User: The target is a DUF4252 domain-containing protein.

Target sequence: MKKFLFTLILLMIVAFPSSAQQEHDFAAHFMETYGNTEELTCTTVSPQMMERIIRLKEVEGDDKNLQVLTQIKSIRIISCGQYSEAGVFYKKAGMLARENKKRYKRYAEKDDTAIYIRRRGRLIVELVVIRLKDEKNFSLLNFTGNMSDKFISQVMNI

Starting minibinder: QSSAFKNWKKLSKKEKKKLIKKTAKKLRKLFPGFSKKKAEKAVKNFLEKHYGKDDKKDDKKSSTTLEYILDLARIAAAGAQAQAQ

All structures and outcomes here are computed predictions, unverified by measurement.

Would the binder's K61D/L66G/I69V variant outcompete the starting design, our reference?

Expert: No, it is predicted to lose. L66 rests against target L141, V155 and M156, whereas glycine has no side chain to fill that space. V69 meets target L69 instead of I72 and V155. The lost hydrophobic contact may go uncompensated here.

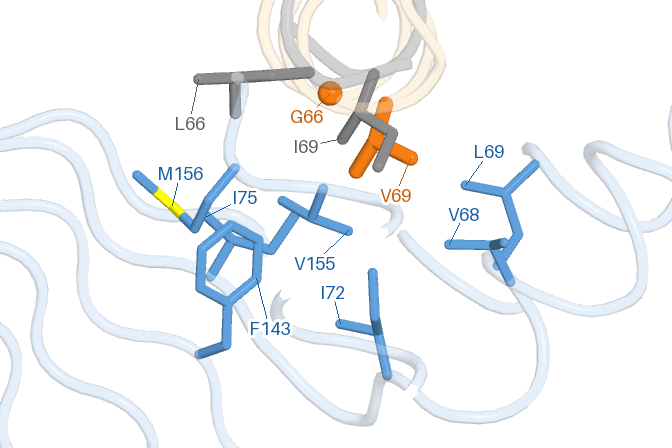
I69V and L66G near target L69, I72 and V155, with old side chains gray, new ones orange and target residues blue. These views use one predicted model apiece and draw its polar contacts as dashes; some don't hold up in repeat predictions, and the text doesn't count them.

User: Is S3K/F5N/L66W likely to gain or lose affinity?

Expert: It is predicted to lose a great deal. W66 reaches further, adding target V129 and F143, but K3 drops a hydrogen bond to target E60's backbone, and N5 only grazes E60, where F5 sits snugly. The extra bulk apparently cannot rescue this combination.

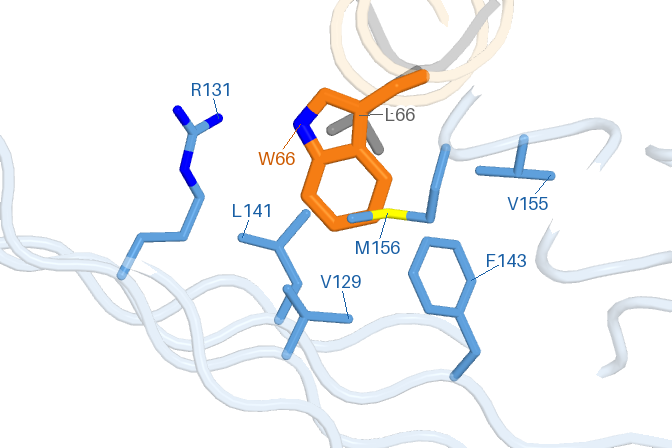
L66W beside target V129, L141, F143 and M156.

User: Does D59N/I69Y/A80V raise binding?

Expert: No, predicted binding falls sharply. Y69 hydrogen-bonds to target N65 but leaves I72, V80 loses alanine's contact with target M49, and the binder shifts. The larger side chains may keep helix 4 from seating as before.

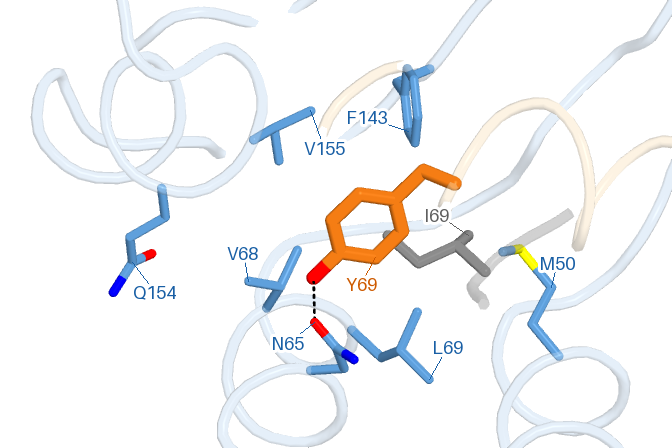
I69Y beside target N65, V68 and V155.

User: What does L27D/S62T/I69F do to affinity?

Expert: It lowers predicted affinity greatly. The binder cannot be placed reliably, so its new contacts are unknown. Phenylalanine may crowd I69's site against target I72 and V155, while D27 introduces charge where leucine skims the hydrophobic target L56.

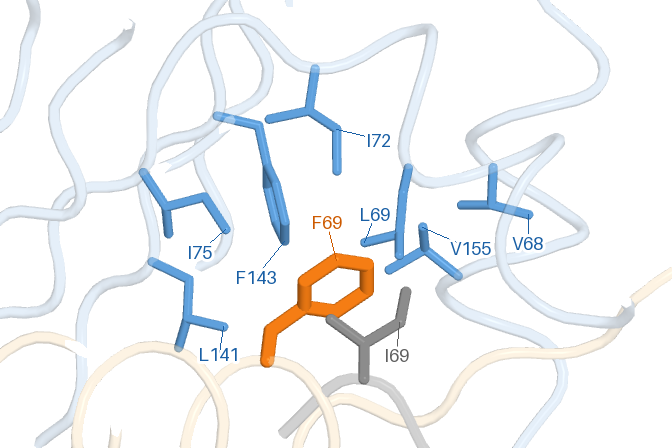
I69F with target L69, I72 and V155.

User: Is K6P/F46K/S62L favourable for binding?

Expert: No, it is modelled as strongly unfavourable. L62 settles against target M156, and its loop gains backbone hydrogen bonds to target V155 and N157. However, the binder moves, separating S3 from target E60 and L66 from target L141. Proline in helix 1 or lysine in helix 3 may disturb the binder's fold.

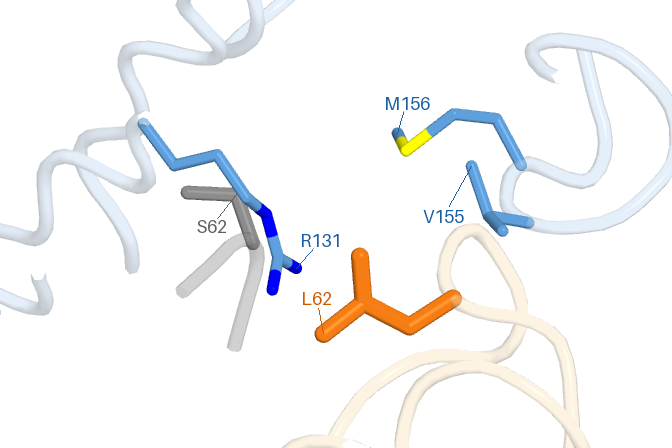
S62L near target R131, V155 and M156, with the old binder overlaid on the new pose.

User: Would L27F/T65E/A73V outcompete the reference?

Expert: No, it is expected to lose heavily, and no dependable pose emerges. A73 lies close to target V45, I53, I75 and I77, possibly leaving little room for valine. E65 also puts a charge where threonine meets the nonpolar target V155.

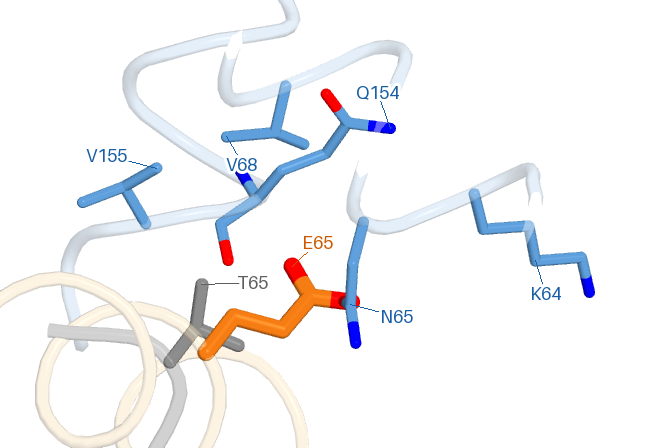
T65E with target N65, V68 and V155.

User: Is I69V/L70S/A77W likely to gain or lose affinity?

Expert: A loss is predicted. W77 gains contact with target T43 and T44, but the small, polar S70 hardly reaches target I77 and L141, which leucine covers. V69 again leaves target I72 and V155. These hydrophobic losses probably outweigh the gain.

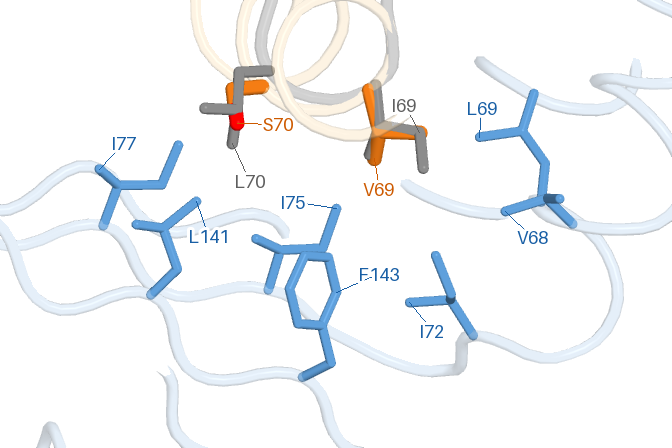
I69V and L70S near target I72, I77 and L141.

User: Does K61D/S62L/L66G raise binding?

Expert: It does, by prediction, and this design becomes the reference. D61 forms a salt bridge with target R131 and a backbone hydrogen bond with N157. L62 lies against target M156, and binder D59 now pairs with target R131 and K133. An acidic loop plausibly suits this basic patch, although G66 still gives up leucine's contacts. Each swap also appears in a losing design, so the combination seems to matter.

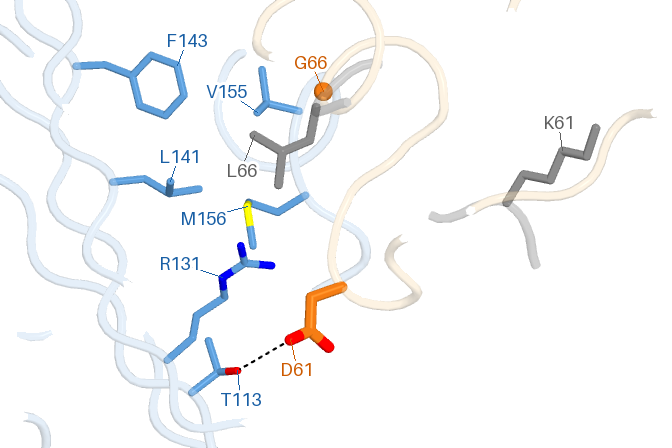
L66G and K61D near target R131, V155 and M156.

User: What does S3E/K6P/D54E do to affinity?

Expert: It leaves predicted affinity about the same, so the reference stays. Target E60 loses its hydrogen bond from binder S3 and its salt bridge with binder K26, while E3 and P6 merely brush it. Binder position 54 has no lasting contact either way. Those links to E60 seem dispensable here.

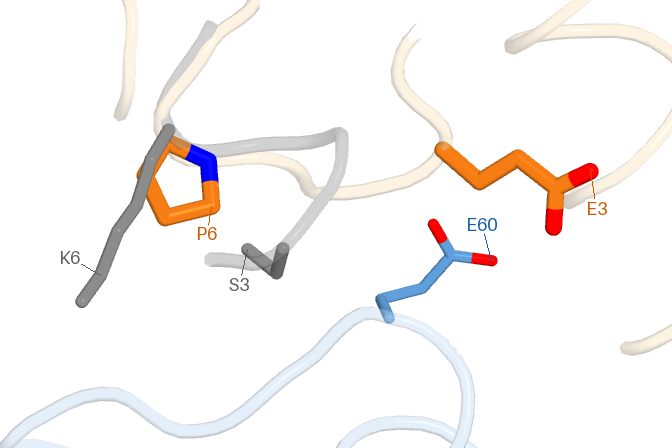
S3E and K6P near target E60, with the old binder overlaid on the new pose.

User: Is S3Y/S63I/R74Q a favourable change?

Expert: No, it is predicted to be very unfavourable. S63 hydrogen-bonds to the backbone of target Q154 and V155; isoleucine lacks the hydroxyl and leans on target N157 instead. Binder D59 also loses target K133, suggesting a loosened loop. Meanwhile, Y3 lets go of target E60, and Q74 scarcely reaches target I77.

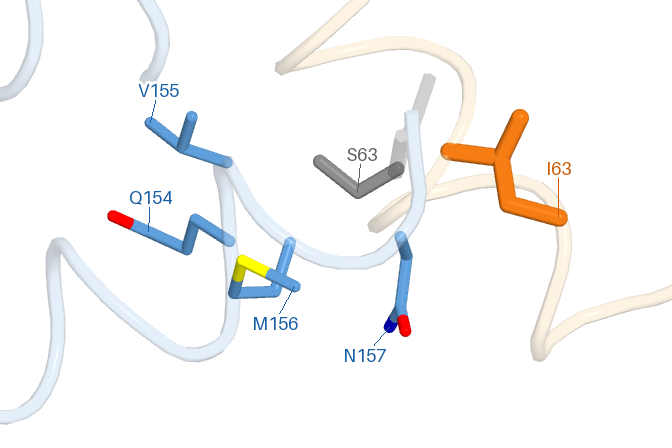
S63I beside target Q154, V155 and N157.

User: Would D59E/D61Q/L62Q outcompete the reference?

Expert: No, it is predicted to fall far behind. None of the new residues holds a contact, so the salt bridges to target R131 and K133, the packing against M156 and the hydrogen bonds to N157 disappear. The loop seems to have lost both its charged and its hydrophobic anchors.

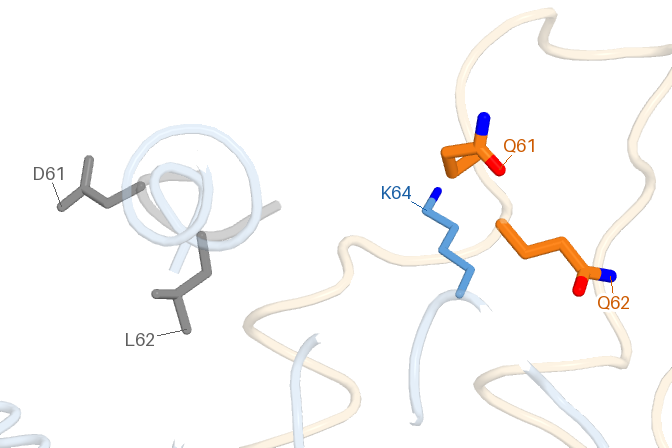
D61Q and L62Q with target K64, with the old binder overlaid on the new pose.

User: Is F5R/L62Y/A73R likely to gain or lose affinity?

Expert: A large loss is expected, with no trustworthy placement. Arginine at 73 would bring a long, charged side chain toward the hydrophobic target V45, I53 and I75, and tyrosine may fit poorly where L62 meets target M156.

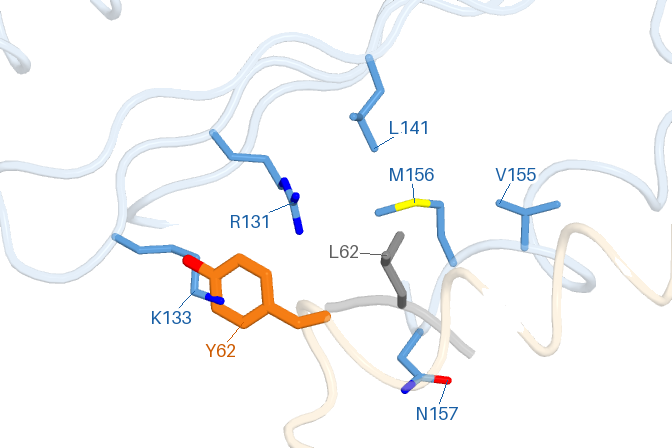
L62Y overlaid on the earlier pose, near target R131, M156 and N157.

User: Does K26M/N45D/H50N raise binding?

Expert: Yes, predicted binding improves, making this the reference. M26 gives up lysine's salt bridge to target E60, but binder K29 takes it over and also meets target L56, while binder L30 gains target I53. Neither 45 nor 50 on the binder engages the target before or after. Helix 2 may sit better, though the contacts don't reveal which swap helps.

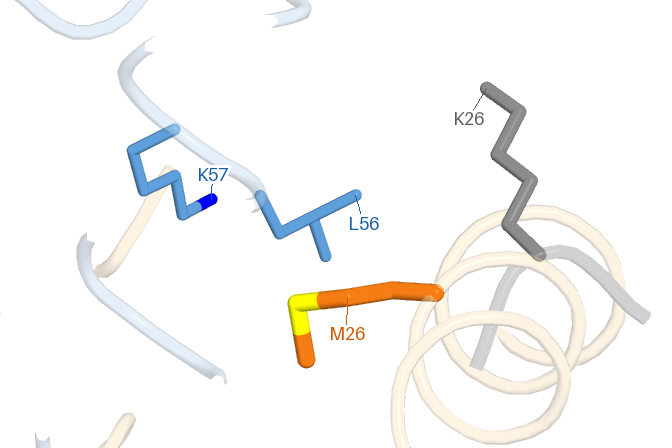
K26M near target L56 and K57, with the old binder overlaid on the new pose.

User: What does F31N/L62V/A76R do to affinity?

Expert: It cuts predicted affinity steeply and leaves the pose uncertain. N31 removes the ring that meets target M49, V62 shortens the side chain against target R131 and M156, and R76 puts charge near target I53. Any of these could spoil the nonpolar fit.

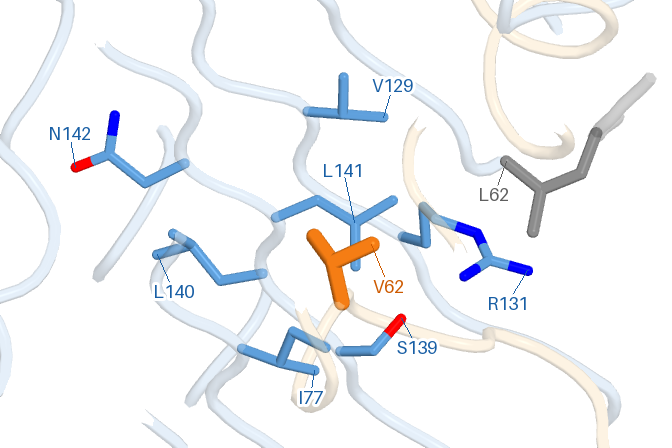
L62V overlaid on the earlier pose, near target V129, R131 and L141.

User: Is L30R/D61E/Y68F favourable for binding?

Expert: No, it is modelled as highly unfavourable. R30 loses leucine's contacts with target R52 and I53 and approaches R55, which probably repels it. E61 keeps the salt bridge to target R131 but not K133. Without tyrosine's hydroxyl, F68 loses the hydrogen bonds to target K57 and D63.

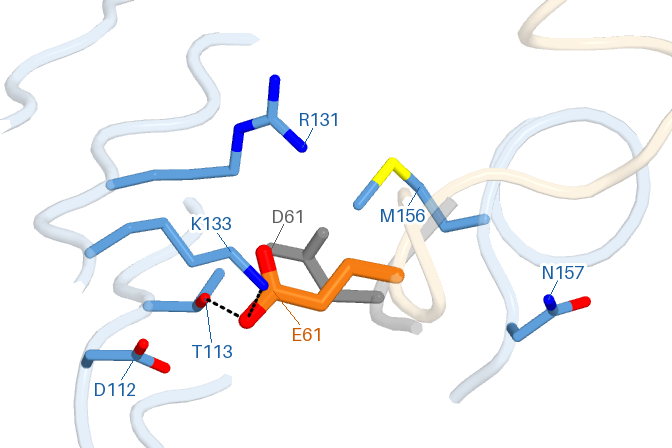
D61E beside target T113, R131 and K133.

User: Would F31V/T65S/A73R outcompete the reference?

Expert: No, it is expected to lose by a wide margin. With no reliable pose, the cause is speculative: arginine may not fit where A73 touches target I75, and the other swaps trim side chains that meet target M49, N65 and V68.

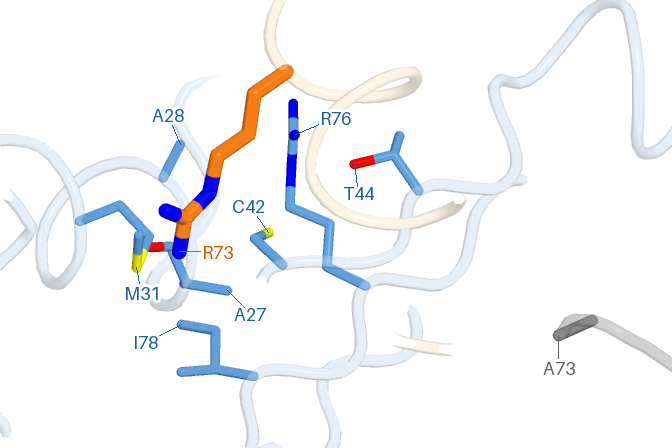
A73R overlaid on the earlier pose, near target C42, T44 and R76.

User: Is D61Q/L62M/A73T likely to gain or lose affinity?

Expert: It is predicted to lose substantially. Q61 keeps hydrogen bonds to target T113 and N157 but, being neutral, loses the salt bridges to R131 and K133. M62 adds target L141 and V155, T73 trades target I75 for V45 and I77, and the binder shifts. The new packing may not offset the lost charge pairing.

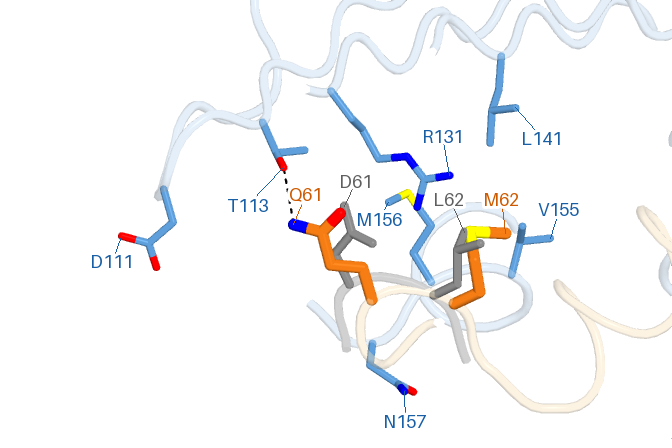
D61Q and L62M near target T113, R131 and M156.

User: What does Q1H/I69S/A73V do to affinity?

Expert: It lowers predicted affinity severely, and no convincing complex emerges. Serine removes the hydrophobic bulk that I69 sets against target V68, L69 and I72, and V73 may crowd target I75. Binder Q1 has little contact to lose.

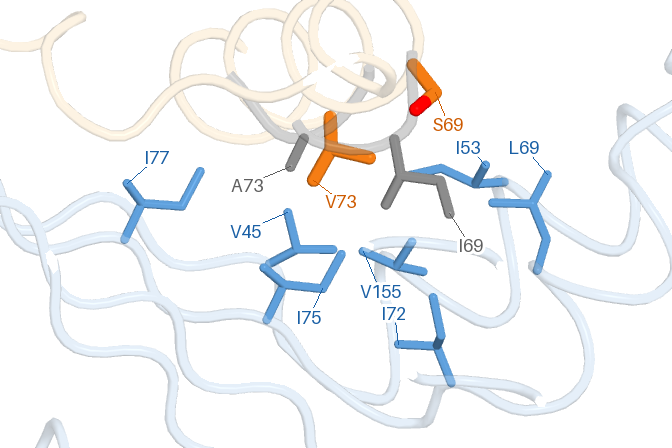
I69S and A73V overlaid on the earlier pose, near target L69, I72 and I75.

User: Which design is best overall?

Expert: The predictions favour the one carrying K61D/S62L/L66G and K26M/N45D/H50N: QSSAFKNWKKLSKKEKKKLIKKTAKMLRKLFPGFSKKKAEKAVKDFLEKNYGKDDKKDDKDLSTTGEYILDLARIAAAGAQAQAQ

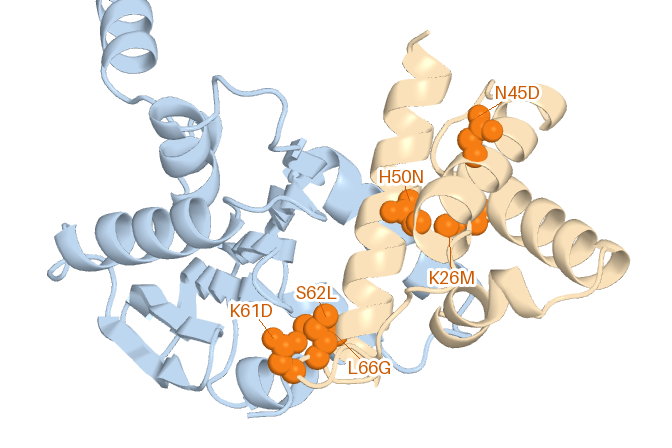
The final complex, with the target pale blue, the binder pale orange and side chains that differ from the start as orange spheres.

User: What does this target want from a binder?

Expert: The swaps come in groups, so preferences at single positions are inferences. The predictions favour an acidic loop with a hydrophobic anchor: aspartates at 59 and 61 facing target R131 and K133, leucine at 62 against target M156, and serine at 63 bonding to the backbone of target Q154 and V155. With that loop engaged, glycine at 66 is tolerated.

On helix 4, they favour isoleucine at 69 against target V68, L69 and I72, leucine at 70 against target I77 and L141, leucine at 72 against target I53 and L69, and a small alanine at 73. Tyrosine at 68 offers its hydroxyl to target K57 and D63. Around the end of helix 2, nonpolar L30 and F31 cover target I53, L56 and M49, while K29 pairs with target E60.

The predictions argue against neutralising binder position 61, replacing L62 or S63, resizing I69, enlarging A73, making 31 or 70 polar, and placing positive charge beside target R55.